Side-chain substitutions in a minibinder for Dda3937_02549

The target is the UPF0125 protein Dda3937_02549, or possibly one domain of it: MPEIRVEVVYALPERQYLRSLTLEEGSTAEQAIQASGLLALRPDIDLGINKIGIFSRPAKLTDVLSDGDRVEIYRPLLADPKELRRQRAERSKNKAR

Its binding site spans strands and loops bearing V9, A11, P58, R70 and Y74, and a positively charged helix bearing K82, R85, R88 and R91.

The starting design is a helical minibinder of 85 residues: PSHYERLMALLNNAEVIKEWIKGFYPDEDPKILERAFEIYLREKDDVIEDIKEELKGMSERVIELYKGNYFFYLVQYSYEMAKEQ

A model of the two together, with the target as the first chain:
């Protein structure tokens, strides 16, 4: 069977996980993530919640990978965007003195 | 160009951002997606400034691996603010 080389990445500010894998041609993003061992290592990853991408594009777990693809597991937004906007407004108000 | 510079270029690429909003939320009401893009256009400079602060001190290696997260962050911010209605 023809094989492909892919990467799976899960990056947090304090630690970045990168796994390189050899898979059969026709493997999906979900199969790559499972084969990477990251789900066991990081139980905070939930494929029903975490969004994924394949280098430069949004992706689905069912997407078939190409040789050289990097599957990216994205963490959810850590801060409430309303809170981020509020904090910016507060900084601007304090500077106006 | 560095990974930092590539990330900055992508965050400012409105066509790519519009594609990602639709790509991550394909079943969403088109009016919500349009509002998310309008929020991106209006607020992107402020959000990018926050991203720049978080990137300070990161190596190019870390930025390379984390780049997609910040791209997704801007997209998610825009979408969540559009849902605030």
């Amino acid at each position: 069977m023809p094989e492909i080389r892919v990467e799976v990445v899960y990056a947090l500010p304090e630690r970045q996980y990168l796994r390189s894998l050899t898979l059969e041609e026709g493997s999906t993003a979900e199969q790559a993530i499972q084969a990477s061992g990251l789900l066991a290592l990081r139980p905070d990853i939930d494929l029903g919640i975490n969004k994924i991408g394949i280098f430069s594009r949004p992706a689905k777990l069912t997407d078939v990978l190409s040789d050289g693809d990097r599957v990216e597991i994205y963490r959810p937004l850590l801060a409430d965007p309303k809170e981020l906007r509020r904090q910016r407004a507060e900084r601007s108000k304090n500077k106006a003195r | 160009p560095s990974h930092y510079e590539r990330l900055m270029a992508l965050l400012n690429n409105a066509e790519v951002i519009k594609e990602w909003i639709k790509g991550f939320y394909p079943d969403e009401d088109p009016k919500i997606l349009e509002r998310a893009f309008e929020i991106y256009l209006r607020e992107k400079d402020d959000v990018i400034e926050d991203i720049k602060e978080e990137l300070k001190g990161m190596s190019e290696r870390v930025i390379e691996l984390y780049k997609g997260n910040y791209f997704f962050y801007l997209v998610q911010y825009s979408y969540e603010m559009a849902k605030e209605q």

All structures and outcomes here are computed predictions, not experimental measurements. Each variant is compared with its parent, the best design so far.

1. Problem: What follows from D to W at position 50, in the binder's third helix? Solution: The predicted effect is neutral, and the parent stays. D50 forms salt bridges with target R88 and R91, whereas tryptophan lies against target L84 and R88. The added nonpolar contact may make up for the lost charge pairs.

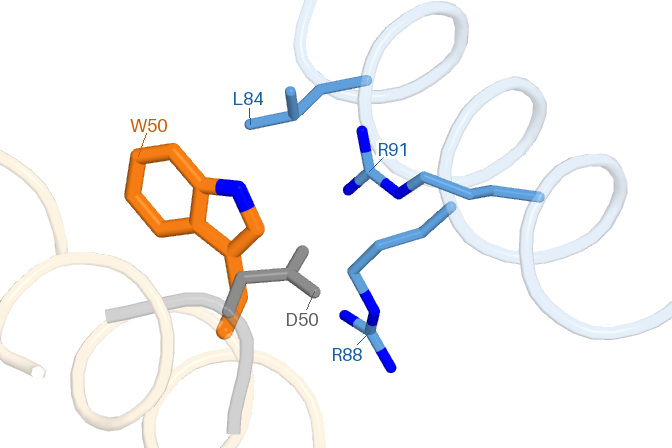
D to W at position 50, with the old side chain gray, the new one orange, and target L84, R88 and R91 blue. Throughout, dashed lines are the polar contacts of just the one model drawn; the discussion ignores those that don't recur across predictions.

2. Problem: How does E to D at position 64, in the fourth helix, fare? Solution: It has a positive predicted effect, and this variant becomes the parent. The shorter acid keeps the salt bridge to target R70 and adds a backbone hydrogen bond to it. That may outweigh the new proximity of binder R61 and K67 to this like-charged arginine.

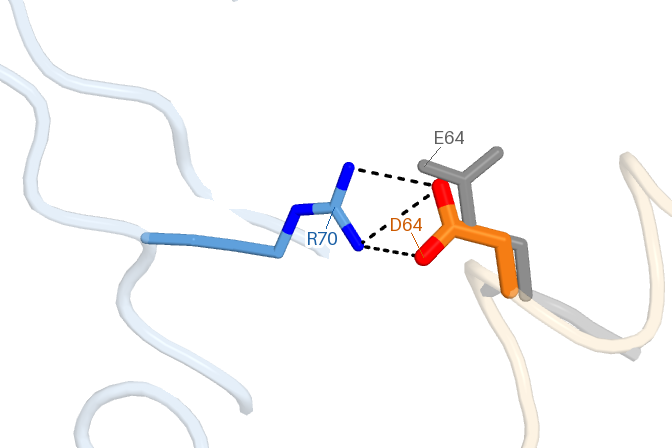
E to D at position 64, beside target R70.

3. Problem: What does F to I at position 24, in the second helix, do? Solution: The predicted effect is negative, so F24 stays. Its ring touches target K51, P58 and Y74, while isoleucine reaches only the first two. A smaller, branched side chain probably cannot span this patch.

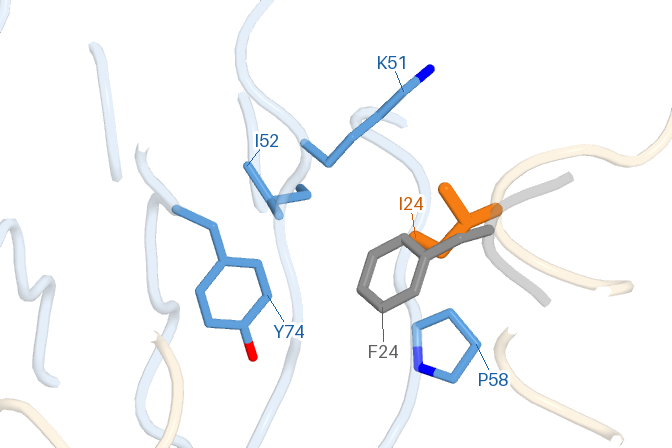
F to I at position 24, with target K51, I52, P58 and Y74.

4. Problem: What about W to H at position 20, one turn earlier? Solution: The effect is predicted to be positive, and H20 is carried forward. Histidine preserves the hydrogen bond to the backbone of target S56 and the contact with P58, but gives up tryptophan's packing against S56 and R57. Elsewhere, binder Y77 gains target L84. A compact polar ring seems sufficient here, though the contacts do not clearly explain the gain.

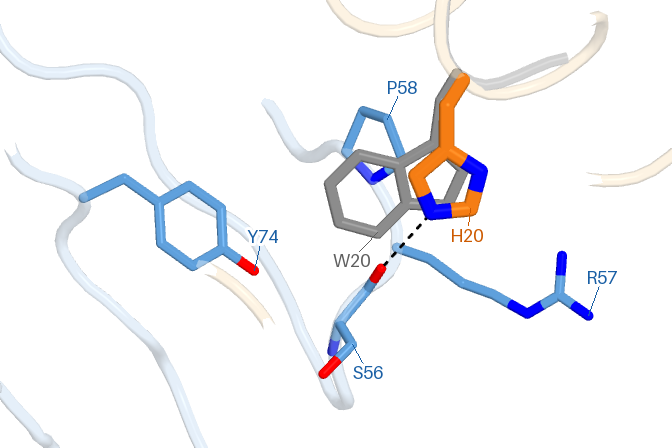
W to H at position 20, with target S56, R57, P58 and Y74.

5. Problem: How does Y to L at position 66, in the fourth helix, compare? Solution: With a neutral predicted effect, it is not adopted. Leucine covers target A11, L12 and P13 as tyrosine does, but cannot hydrogen bond to R75. Covering this nonpolar patch appears to matter more than that bond.

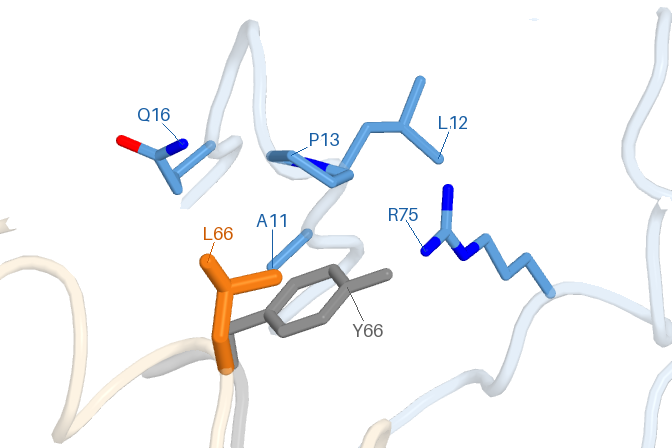
Y to L at position 66, near target A11, L12, P13 and R75.

6. Problem: What comes of E to Q at position 84, near the binder's C terminus? Solution: The predicted effect is negative, and the parent stands. Glutamine still touches target K82 and adds P81, while distant contacts around target P13 and Q16 rearrange. Removing a negative charge beside a basic helix may cost something, but the parent shows no steady salt bridge here, so the cause is uncertain.

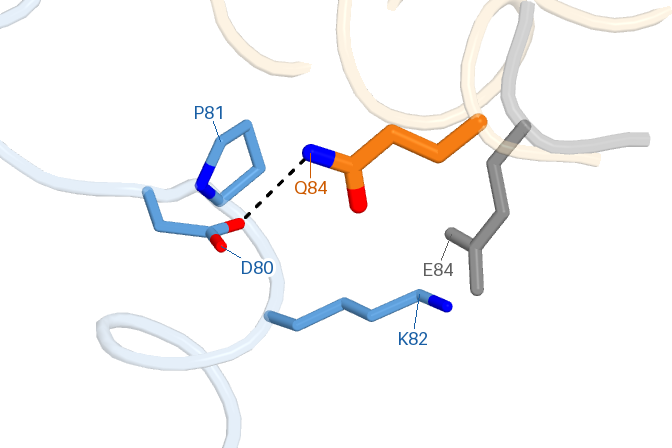
E to Q at position 84, with target D80, P81 and K82.

7. Problem: What results from combining D to Y at position 46, L to V at 65, N to L at 69 and F to Y at 72? Solution: The predicted effect is strongly negative, and none is kept. Binder Y46 still meets target R88, but V65 loses target V9 and Y72 loses target R75. Binder L69 touches target A11 and R75 in place of Y74, without asparagine's hydrogen bond to the R75 backbone. Any of these losses could contribute.

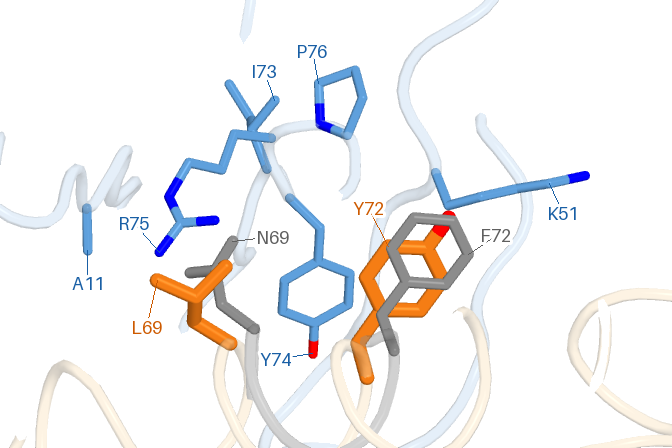
F to Y at position 72 and N to L at position 69, with target A11, K51, Y74 and R75.

8. Problem: How does N to F at position 69 do on its own? Solution: Its predicted effect is negative, so N69 remains. The ring reaches target A11, P13 and R75, but the Y74 contact and the bond to the R75 backbone disappear. As with leucine, a nonpolar side chain probably leaves that backbone group without a partner.

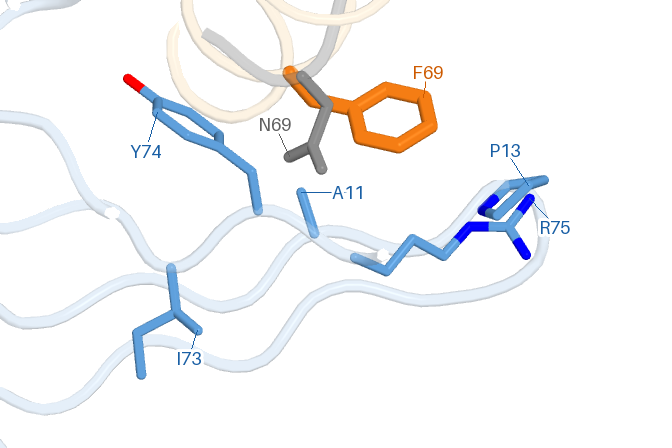
N to F at position 69, with target A11, P13, Y74 and R75.

9. Problem: What happens with V to W at position 47, Y to F at 73, Y to D at 77 and E to Y at 84? Solution: Together they have a neutral predicted effect, leaving the parent in place. Binder W47 reaches target L77, and F73 extends from that leucine to target R75 and P76. Binder D77 trades tyrosine's packing and hydrogen bond for a salt bridge with target R88, while Y84 lets go of target K82. Gains and losses may cancel.

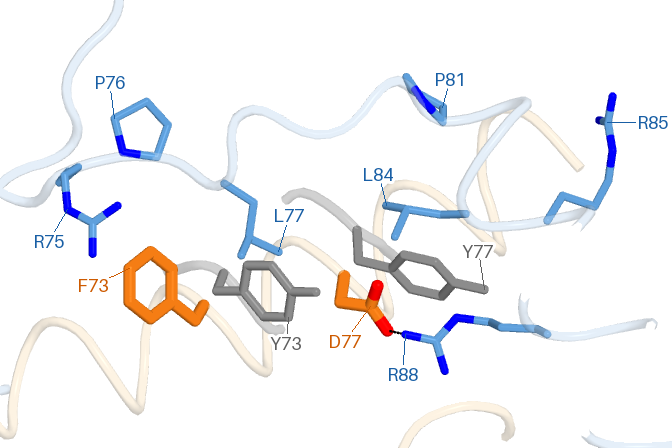
Y to D at position 77 and Y to F at position 73, with target R75, L77, P81 and R88.

10. Problem: What about F to Y at position 24, R to H at 42, D to L at 50 and Y to L at 66? Solution: The predicted effect is negative, and the set is dropped. Binder Y24 keeps phenylalanine's contacts, and H42 removes a positive charge near target R85. However, L50 forfeits the salt bridges to target R88 and R91, and L66 the hydrogen bond to target R75. Each loss is tolerated separately in variants 1 and 5, so the cause remains unclear.

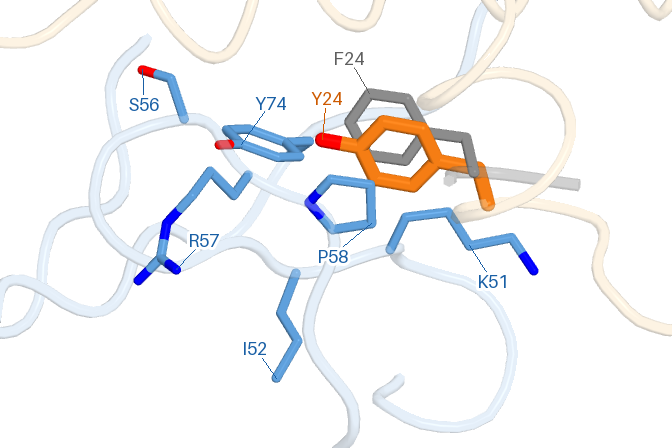
F to Y at position 24, with target K51, P58 and Y74.

11. Problem: What does F to A at position 71, in the fourth helix, change? Solution: The predicted effect is neutral, and F71 stays. Alanine loses the ring's contact with target S56, while the backbone of binder G68 gains a hydrogen bond to that serine. The ring seems dispensable at the interface.

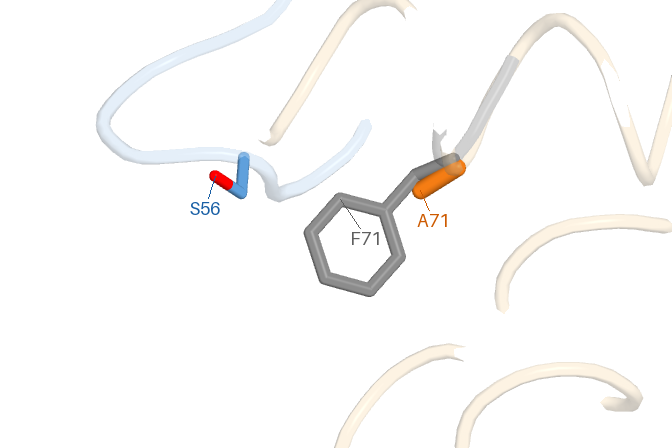
F to A at position 71, beside target S56.

12. Problem: How do Y to N at position 66, N to D at 69, E to I at 80 and E to Q at 84 fare together? Solution: The parent is retained, as the predicted effect is neutral. Binder N66 exchanges tyrosine's bond to target R75 for bonds to Q16 and the L12 backbone. Binder D69 keeps the bond to the target R75 backbone and adds a salt bridge. Binder I80 gains target L77, while Q84 only grazes target K82. The new contacts may offset Q84, which is unfavorable alone.

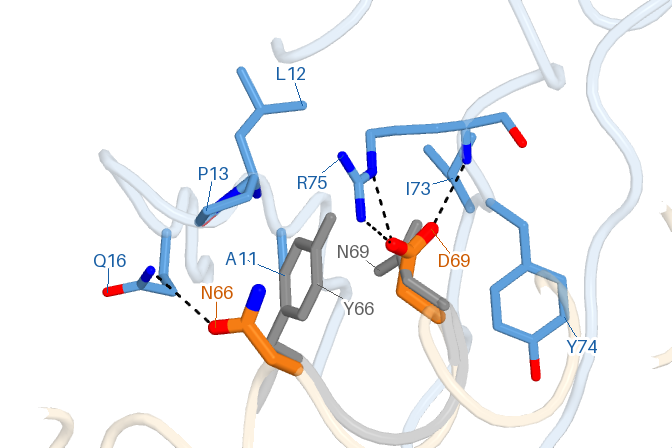
Y to N at position 66 and N to D at position 69, with target A11, L12, Q16 and R75.

13. Problem: What follows from F to W at position 24, L to E at 65, K to Q at 67 and Y to Q at 77? Solution: A large negative predicted effect rules the variant out. Binder W24 keeps its packing partners, and Q67 removes a like charge near target R70. But E65 loses firm contact with target V9 and Q16, and Q77 leaves target P81 and L84, though it still bonds to R88. Lost nonpolar contact is a plausible cause, with no substitution isolated.

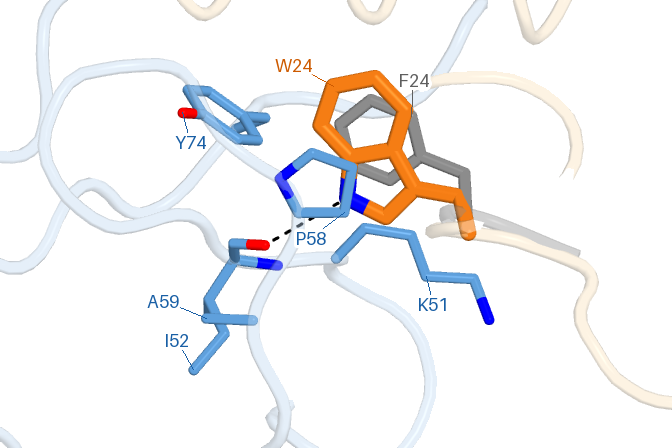
F to W at position 24, with target K51, I52, P58 and Y74.

14. Problem: What does E to L at position 43, in the third helix, do? Solution: The effect is predicted to be negative, so E43 stays. Glutamate forms salt bridges with target R85 and R88, whereas leucine finds no lasting partner. Charge pairing is probably what this position contributes.

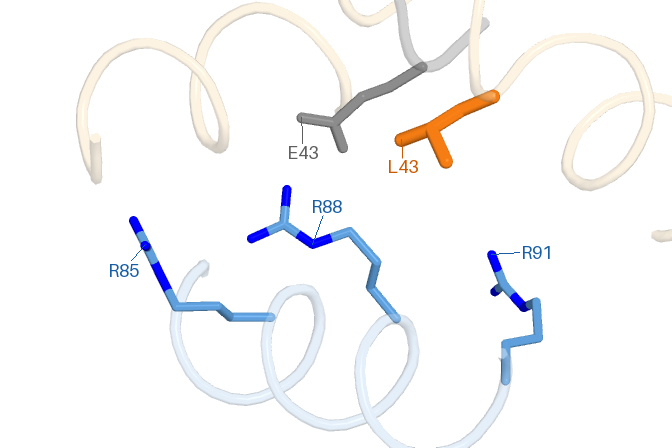
E to L at position 43, with target R85, R88 and R91.

15. Problem: How does R to H at position 61, early in the fourth helix, compare? Solution: The predicted effect is strongly negative, and R61 is retained. Arginine only brushes target L18 and histidine makes no steady contact, so direct contacts explain little. Nearby, binder M58, V62 and L65 lose target P13, Q16 and V9 respectively, suggesting that this end of the helix shifts.

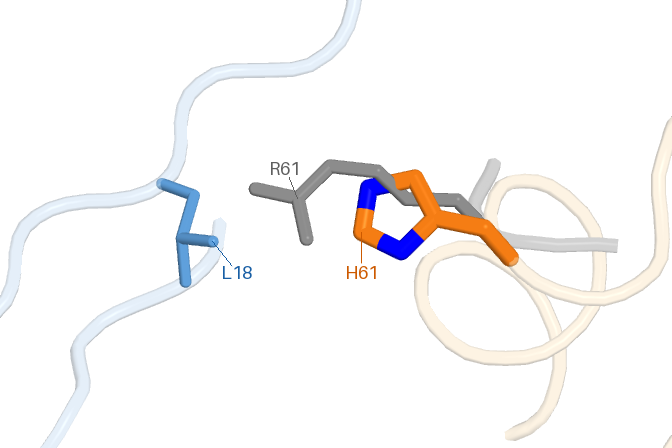
R to H at position 61, near target L18.

16. Problem: What comes of E to L at position 54, V to E at 62, G to T at 68 and F to L at 71? Solution: Their joint predicted effect is strongly negative, and the parent stands. Binder L54 loses faint contacts with target P13 and R75, while E62 and L71 loosen from target Q16 and S56. Binder T68 presses against target S56, E72 and Y74, bonding to E72. Despite those added contacts, threonine may crowd a gap suited to glycine, but its part cannot be separated.

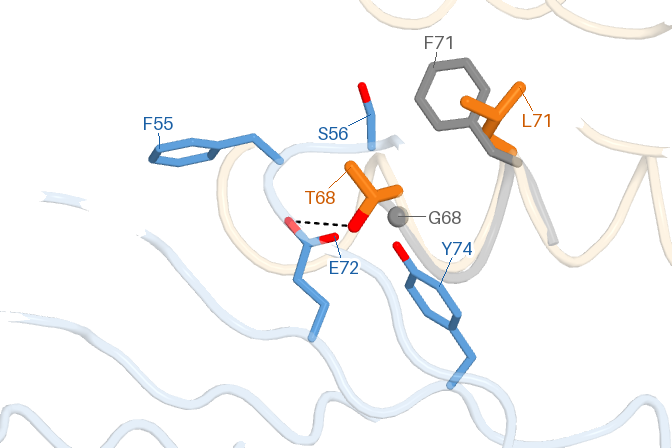
G to T at position 68 and F to L at position 71, with target S56, E72 and Y74.

17. Problem: What about Y to F at position 77, in the fourth helix? Solution: The predicted effect is negative, so tyrosine stays. Y77 rests against target P81, L84 and R88 and hydrogen bonds to R88, while phenylalanine keeps only P81. A polar partner for the target's arginines seems useful, consistent with the tolerated D77 in variant 9, although that bond does not rescue variant 13.

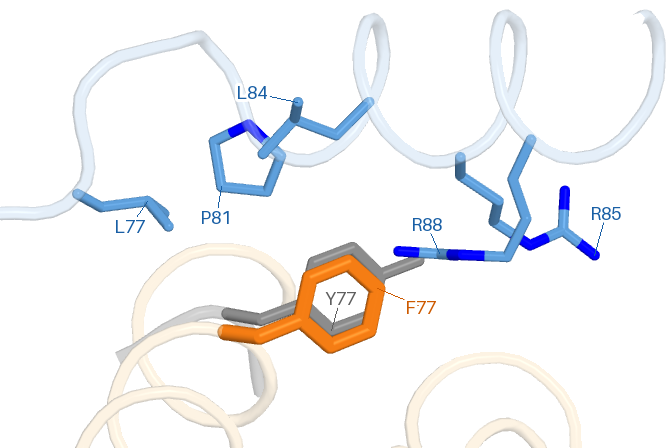
Y to F at position 77, with target P81, L84, R85 and R88.

18. Problem: What results from V to Q at position 47, D to E at 64, F to V at 72 and E to W at 84? Solution: The predicted effect is positive, and all four are adopted. Binder Q47 firms up a marginal contact with target R88, and E64 keeps the salt bridge to target R70 without the backbone bond. Binder V72 holds target K51 and Y74 but not R75, and W84 lies against target K82. Binder Y77 now bonds to target R85 instead of R88. Better packing along the basic helix may help, but no single substitution can be credited.

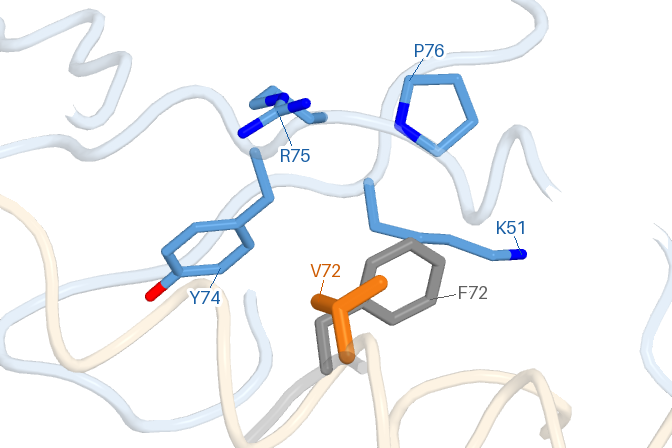
F to V at position 72, with target K51, Y74, R75 and P76.

Variant 18 is the best design overall: PSHYERLMALLNNAEVIKEHIKGFYPDEDPKILERAFEIYLREKDDQIEDIKEELKGMSERVIELYKGNYFVYLVQYSYEMAKWQ

It differs from the start by H20, Q47, V72 and W84, since position 64 returns to glutamate. The net predicted effect is strongly positive, and the interface is modelled with confidence.

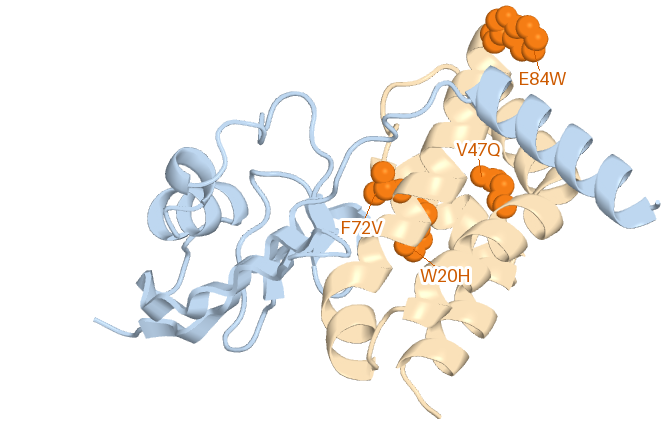
The final complex, with the target pale blue, the binder pale orange and side chains that differ from the start as orange spheres.

Against the target's strands and loops, the predictions favor phenylalanine at binder position 24, a compact hydrogen-bonding ring at 20, and a small polar residue at 69 that bonds to the target R75 backbone. They also support an acid at 64 facing target R70 and, on the evidence of combined substitutions only, leucine at 65 and glycine at 68. Against the basic helix, they favor an acid at binder position 43 and a tyrosine at 77 that supplies both packing and a hydrogen bond. Positions 50, 66 and 71 each tolerate some change.

The predictions argue against nonpolar side chains at 43 or 69, isoleucine at 24, phenylalanine at 77 and glutamine alone at 84. They also favor keeping R61 over histidine, despite how little of the target it touches.